Interviewer: The target is a Roadblock/LAMTOR2 domain-containing protein from unclassified Planctomycetota, with this sequence: MTINKIARTVFDSFQNSDIVLTILDRGGSYVSNKVEVFERVFSRQELLANLCGRIDDGCEPLLAQIGDYAVAATGFSANGSFGGYAVMLLPGCNLEKAVGCSDFIEIILSQITLLAERAVQDSQVPGLDYQAQLQTESVLN

The starting binder is a nanobody: DVQLQASGGGSVQAGGSLRLSCVASQNVSDFGVLGWYRQVPGSQRERVALIKFNYGSYAGSVEGRFTISRDNAKNSIYLQMNNLKPEDSAVYYCRAAGSRIYWGQGTQVTVSS

Folding the sequences together gives this model.
């Protein structure tokens, strides 16, 4: 199960963050590190479908406001092709603050994309977890 | 410390083609996302195309006309621009998102009617 392997690798890199991370495949199946929050925010399926459609149309990295969360999202590569979507919910962060930190958010999304590709190549890279944890804390402080 | 060097700009008539190149000072596979952006004077820089390994995505205005690609052996990404239009005239920049955001120097593309 490719999505579960990708999700495990990504979540291990962000273990001590308040960021809600969700990995989706093309078919809409997903794995989240805080599934209850993700499902509450995206309880209306139209919101998630619209977000993914905008990414498919090239509106990425995507920054948006949904309820009390800033949302940052991108498509990622796996096995050299489109692998799915990565969605971050930033608790306590509004869109204005997220736009002001867009470089850090894009760096995090780029790291998730790199981790996703490396996870499907079955490569093991010691130390990746510590870098992801440091960047996550920096963005939210 | 990463350096990006963009080249391949120039002047061309509408309907023509250009190929932009961007050479990185380290392996392009070390970046999760690379891309091309463009800027017209008085406007904000806008995304043209992104590449994640071999997966490319495009702004709607260039879909079907532009192709982003990469060559790991040459540490380069490319933007093939076909069927160019006057509204494609801009300074084009390559960008890499790694441990931080890196920008290349701009290369001017001018498309005349």
């Amino acid at each position: 199960m490719t999505i579960n392997k990708i999700a495990r690798t990504v979540f291990d890199s962000f273990q001590n963050s308040d960021i809600v991370l969700t990995i989706l495949d093309r078919g809409g199946s997903y794995v989240s590190n805080k599934v209850e929050v993700f499902e509450r925010v995206f309880s209306r399926q139209e919101l998630l479908a619209n977000l993914c459609g905008r990414i498919d149309d090239g509106c990425e990295p995507l920054l948006a406001q949904i309820g009390d969360y800033a949302v940052a999202a991108t498509g990622f590569s796996a096995n050299g092709s489109f692998g799915g979507y990565a969605v971050m919910l930033l608790p306590g962060c509004n869109l204005e603050k997220a736009v002001g930190c867009s470089d850090f958010i894009e760096i995090i999304l780029s790291q998730i994309t790199l981790l996703a590709e490396r996870a499907v190549q079955d490569s093991q890279v010691p130390g990746l977890d510590y870098q992801a944890q440091l960047q996550t804390e920096s963005v939210l402080n | 410390d990463v350096q990006l060097q963009a080249s391949g700009g120039g002047s061309v008539q509408a309907g023509g083609s250009l190929r932009l190149s961007c050479v990185a000072s380290q392996n392009v596979s070390d970046f999760g996302v690379l891309g091309w952006y463009r800027q017209v004077p008085g406007s904000q820089r806008e995304r043209v195309a992104l590449i994640k390994f071999n997966y490319g995505s495009y702004a709607g205005s260039v879909e079907g006309r532009f192709t982003i690609s990469r060559d790991n052996a040459k540490n380069s990404i490319y933007l093939q621009m076909n069927n160019l239009k006057p509204e494609d005239s801009a300074v084009y920049y390559c960008r890499a998102a790694g441990s931080r955001i890196y920008w290349g120097q701009g290369t001017q593309v001018t498309v005349s009617s």

Where do they meet?

Designer: Numbering sequentially along each chain, with no antibody scheme, the binder's CDR1 and CDR3 loops meet a helical stretch of the target carrying Glu106, Ile107 and Ser110. CDR2 reaches the target's loop residue Glu60, the strand around Gly75 and Ser77, and helical Glu117. All structures and outcomes here are computed, and only experiments could confirm them.

Interviewer: What happens with Lys52Arg, Asn54Glu and Ser57Leu?

Designer: A large predicted loss. In the binder's CDR2, Lys52 forms a salt bridge with target Glu60, Ser57 hydrogen-bonds to that same glutamate, and Asn54 rests against target Gly80. The mutant cannot be placed reliably, so its contacts are unknown, and no single edit can take the blame. The start remains the working design.

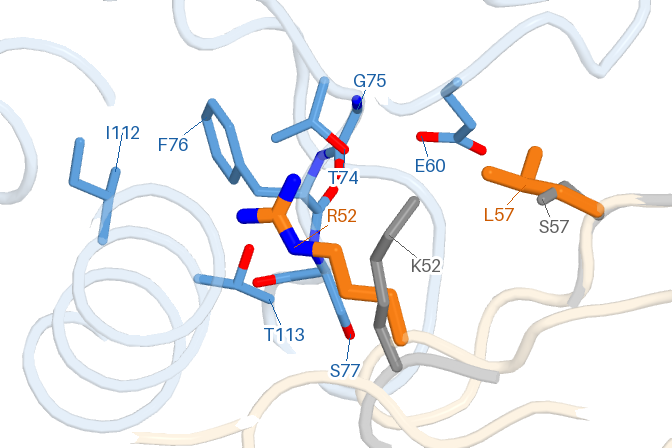
Lys52Arg and Ser57Leu are laid onto the earlier pose near Glu60 and Gly75, with old side chains gray, new ones orange and target residues blue. Throughout, dashed lines are the polar contacts of just the one model drawn; the text goes by what most predictions agree on, which may be fewer bonds.

Interviewer: And Lys52Arg with Phe53Leu and Ala97Ile?

Designer: That comes out behind in the prediction. Binder Phe53 lies against target Ser77, Leu114 and Glu117, while Ala97 in CDR3 makes a backbone hydrogen bond to target Ser110. Each edit preserves charge but changes shape, and without a dependable pose I cannot say which contact suffers.

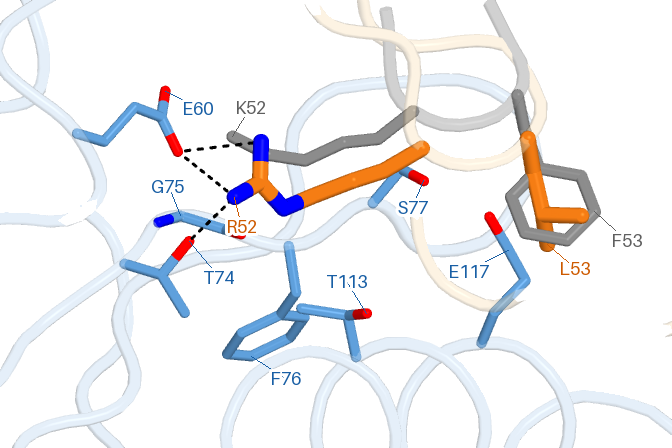
Lys52Arg and Phe53Leu appear with target Glu60, Ser77 and Glu117.

Interviewer: What about Ser29Arg, Ser57Arg and Tyr58Gly?

Designer: The mutant underperforms badly in silico. Binder Ser29 only grazes target Leu114, as Tyr58 does target Asp57 and Gly58. Arginine at binder position 57 might seem a natural partner for target Glu60, but opposite charges also need suitable geometry, and losing the tyrosine could loosen the nanobody itself. No clear pose emerges to test either idea.

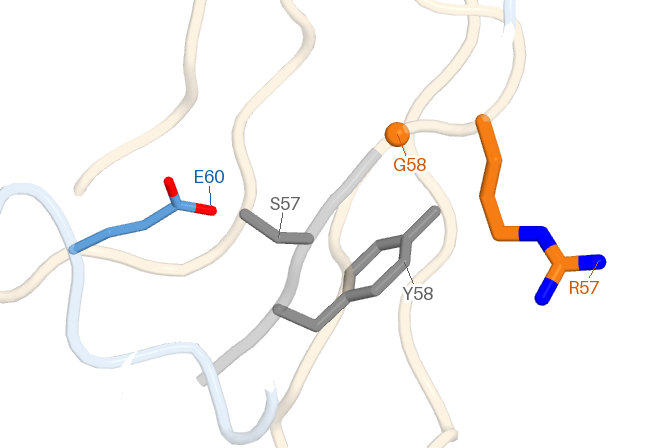
Ser57Arg and Tyr58Gly are overlaid on the earlier pose beside target Glu60.

Interviewer: How do Gly32Asn, Lys52Arg and Gly56Pro fare?

Designer: Together they are predicted to weaken binding greatly. Gly32 in CDR1 hydrogen-bonds through its backbone to target Ser110, whereas Gly56 in CDR2 has no consistent target partner. Glycine permits backbone shapes that other residues resist, so replacing both may distort the loops, though the mutant's placement is uncertain.

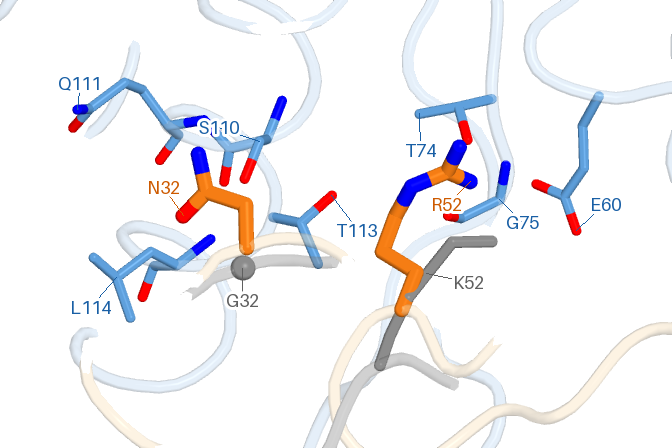
Lys52Arg and Gly32Asn are superimposed on the earlier pose near target Glu60, Gly75 and Ser110.

Interviewer: And just Lys52Arg with Gly56Pro?

Designer: Far behind in the prediction as well, with no settled pose. Besides its salt bridge, binder Lys52 hydrogen-bonds to the backbone of target Gly75 and lies against Thr113. Arginine's broad, flat tip may not fit there, though proline's rigidity could also matter.

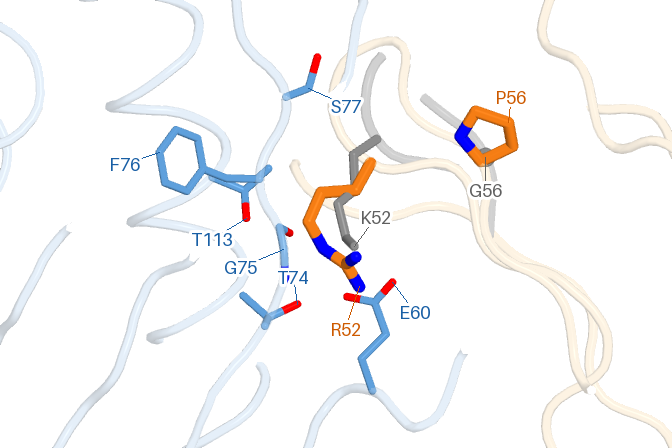
Lys52Arg and Gly56Pro are laid onto the earlier pose by target Glu60, Gly75 and Thr113.

Interviewer: What do Gly32Pro, Arg95Asp and Ser99Ile give?

Designer: A heavy predicted loss. In CDR3, Arg95 forms a salt bridge with target Glu106, and Ser99 skims target Ile107 and Gln111. Aspartate would put like charges together, while proline at binder position 32 would constrain the backbone beside target Ser110. Both are plausible causes, but the new contacts are unresolved.

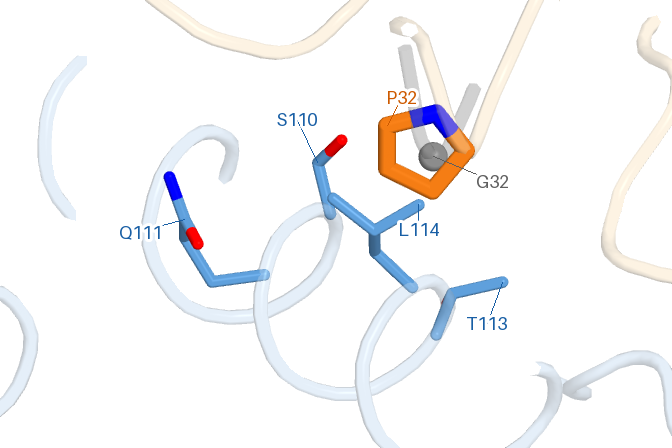
Gly32Pro is overlaid on the earlier pose near target Ser110 and Leu114.

Interviewer: How about Gly32Asn and Lys52Arg as a pair?

Designer: The pair underperforms severely in silico and finds no trustworthy pose. It alters binder residues that hold target Ser110 and Glu60, and shows that these edits are costly even without Gly56Pro.

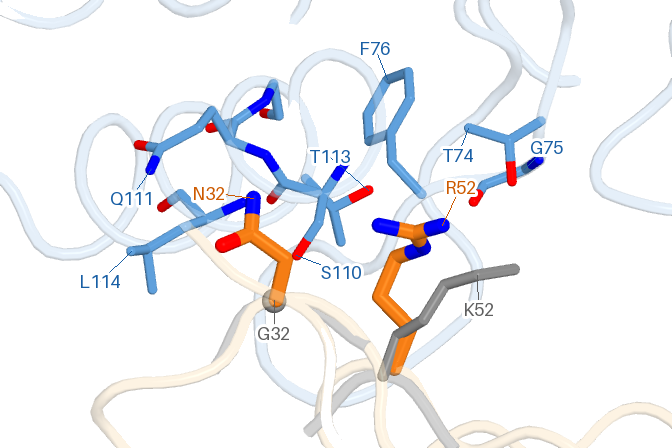
Lys52Arg and Gly32Asn are set onto the earlier pose beside target Gly75, Ser110 and Thr113.

Interviewer: What of Phe53Leu with Ser57Leu?

Designer: It comes out far behind in the prediction. The binder gives up both the aromatic ring against target Leu114 and the hydroxyl that bonds to target Glu60. Losing them together may be too much for this design, but where the leucines would sit is unclear.

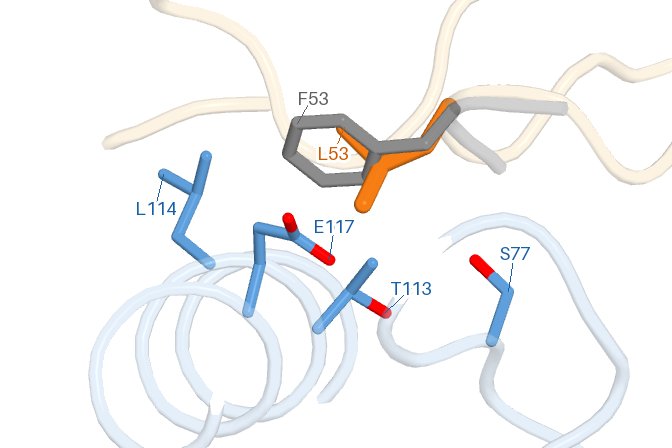
Phe53Leu is shown with target Ser77, Leu114 and Glu117.

Interviewer: And Leu50Asn alone?

Designer: That is predicted to weaken binding sharply. Leu50 in CDR2 leans on target Glu60. The mutant has no reliable placement, but I infer that a polar amide is a poor substitute for this nonpolar support. Even glutamate has a hydrocarbon stem that can rest against leucine.

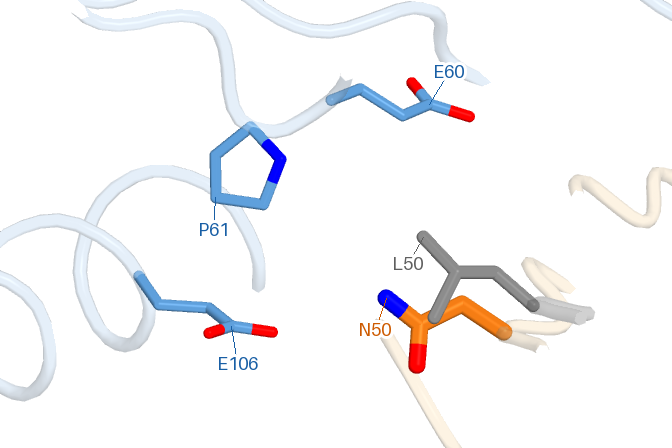
Leu50Asn appears beside target Glu60, Pro61 and Glu106.

Interviewer: What happens with Phe53Leu and Ala97Ile?

Designer: A predicted gain, and this becomes the working design. Binder Ile97 keeps the backbone bond to target Ser110 and adds packing against Glu106, Ile107 and Ser110, probably filling space that alanine leaves open. Binder Leu53 touches target Glu117 and bonds to it through its backbone. Elsewhere, binder Ser57 settles against target Glu60, while Asn54 loses its packing with target Gly80. Neither edit is isolated. However, the earlier mutant with this pair plus Lys52Arg falls behind, which implicates the arginine.

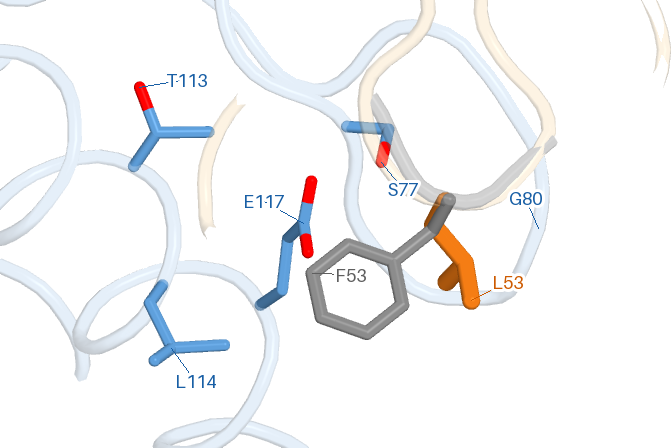
Phe53Leu is drawn among target Ser77, Gly80, Leu114 and Glu117.

Interviewer: From there, what does Gly32Asn do?

Designer: It underperforms in silico and is dropped. Binder Asn32 hydrogen-bonds to target Ser110 and lies against Ser110 and Leu114. But binder Val33 and Ile97 lose their backbone bonds to Ser110, and Leu53 loses its bond to target Glu117. The added side chain seems to prop the loops away from the helix, gaining contacts at its neighbours' expense.

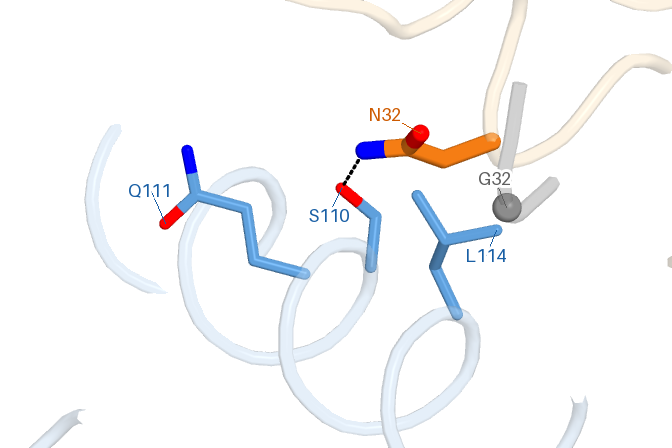
Gly32Asn is shown near target Ser110, Gln111 and Leu114.

Interviewer: How about Leu53Thr, Asn54Gly and Ser99Glu?

Designer: This mutant comes out ahead in the prediction, and all three edits carry forward. Binder Thr53 retains the backbone bond to target Glu117 and adds one through its hydroxyl, a good partner for a carboxylate. Where Asn54 only brushes target Ser77 and Gly80, Gly54 makes a backbone bond to Ser77, as binder Lys52 loses its own. Binder Tyr55 gains a bond to the backbone of target Gly75 and contact with Phe76, perhaps because glycine lets the loop readjust. Binder Glu99, like the serine, stays marginal to target Ile107 and Gln111. The contacts point to CDR2, but the credit cannot be divided.

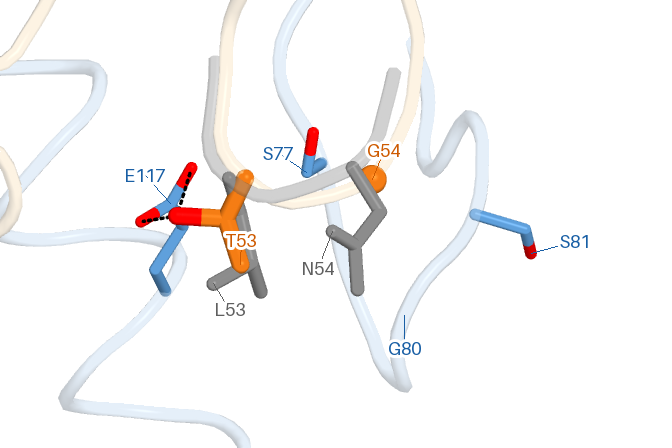
Leu53Thr and Asn54Gly appear with target Ser77, Gly80 and Glu117.

Interviewer: And Gly32Leu, Tyr55Asp and Arg100Thr?

Designer: A large predicted loss, leaving the pose undetermined. Binder Tyr55 hydrogen-bonds to target Glu60 and Gly75 and nestles against Phe76, Ser77 and Phe82. Aspartate would remove that ring and bring negative charge toward Glu60. Binder Leu32 could also crowd target Ser110, whereas Arg100 has only glancing contact with target Ile107 to lose.

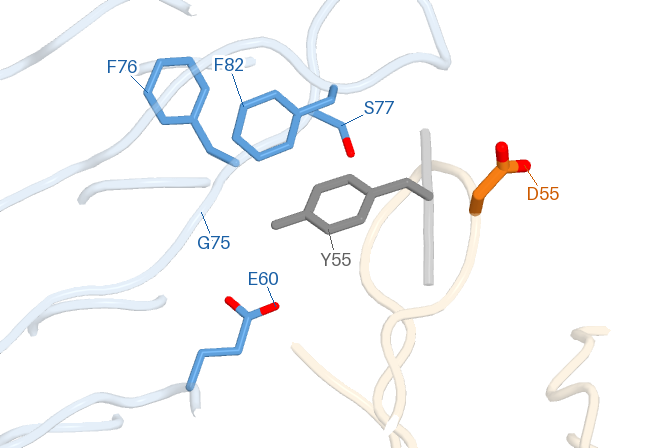
Tyr55Asp is drawn with target Glu60, Gly75, Phe76 and Phe82.

Interviewer: What about Gly32Asn, Thr53Leu and Ser57Leu?

Designer: They are predicted to weaken binding greatly. The binder loses the hydroxyls that bond to target Glu117 and Glu60, and takes on the asparagine already unfavourable beside target Ser110. With no convincing pose, their shares remain unknown.

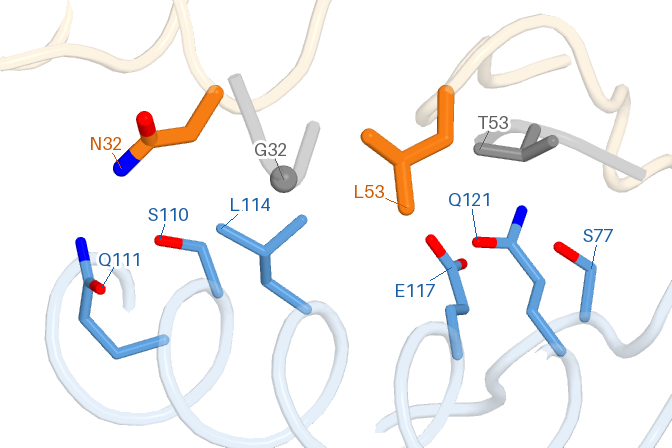
Gly32Asn and Thr53Leu are shown near target Ser110, Leu114 and Glu117.

Interviewer: And Ser57Leu alone?

Designer: It outperforms the working design in silico and is kept. Binder Leu57 gives up serine's hydrogen bond to target Glu60, but still rests against that residue and now also against Gly58. Binder Tyr55 gains packing with target Glu60 and loses it with Ser77, while Lys52 loses packing with target Gly75. Since Lys52 and Tyr55 still offer Glu60 polar partners, covering more of the target loop may be worth more than serine's bond. The same edit appears in losing mutants, so its companions or the surrounding design evidently matter.

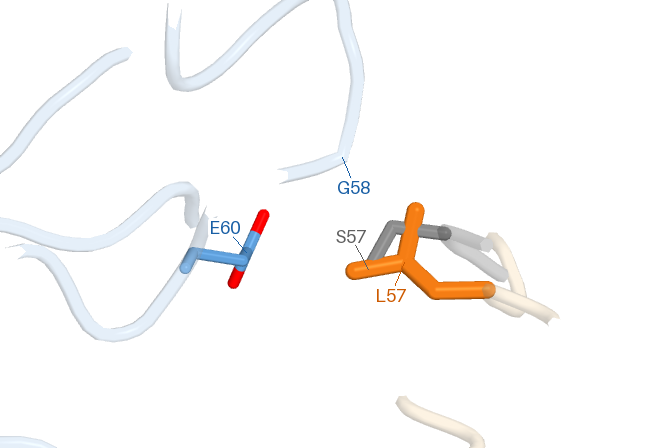
Ser57Leu appears beside target Gly58 and Glu60.

Interviewer: What does Lys52Arg do by itself?

Designer: It falls far behind in the prediction. Binder Lys52 pairs with target Glu60, hydrogen-bonds to Thr74 and the Gly75 backbone, and lies along Thr113. With arginine, no dependable pose remains. The charge is unchanged, so the site probably depends on lysine's slim shape and compact tip, consistent with every mutant carrying this edit.

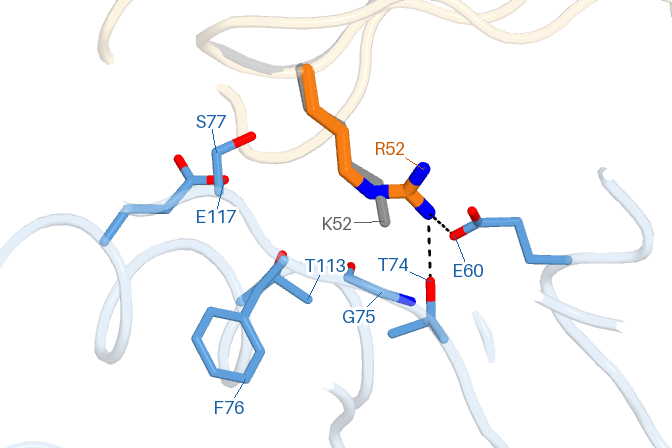
Lys52Arg is drawn among target Glu60, Thr74, Gly75 and Thr113.

Interviewer: Which design is best overall?

Designer: The one carrying Phe53Thr, Asn54Gly, Ser57Leu, Ala97Ile and Ser99Glu. It shows a large predicted gain over the start, with a confidently modelled interface. Its sequence is: DVQLQASGGGSVQAGGSLRLSCVASQNVSDFGVLGWYRQVPGSQRERVALIKTGYGLYAGSVEGRFTISRDNAKNSIYLQMNNLKPEDSAVYYCRAIGERIYWGQGTQVTVSS

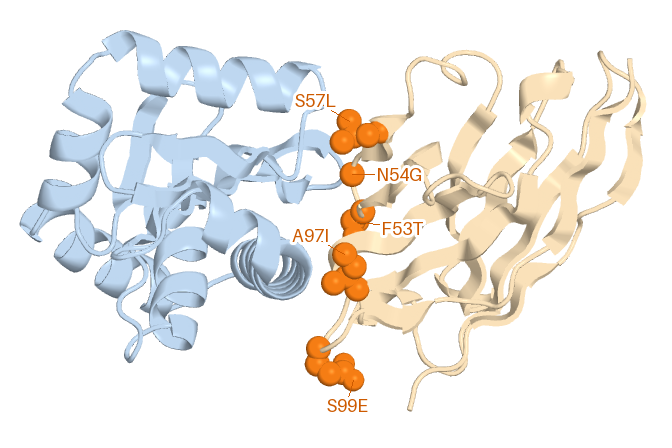
The whole final complex has the target in pale blue and the binder in pale orange, with side chains that differ from the start as orange spheres.

Interviewer: So what does this target want from a binder?

Designer: Around target Glu60 and the nearby strand, the predictions favor lysine at binder position 52, tyrosine at 55 for both its ring and hydroxyl, and nonpolar leucine at 57. Hydroxyl-bearing Thr53, facing target Glu117, and flexible Gly54 are supported as part of a group. Along the target helix, the favored binder keeps Gly32 tiny so that it and Val33 can bond to Ser110 through their backbones, and supplies hydrophobic Ile97 and Ile101 against target Ile107. Salt bridges join binder Arg95 to target Glu106 and binder Asp30 to target Arg118.

The predictions argue most directly against arginine at binder position 52 and asparagine at 32 or 50. Acidic residues at 55 or 95 and prolines at 32 or 56 also look risky, though that evidence comes only from combined edits.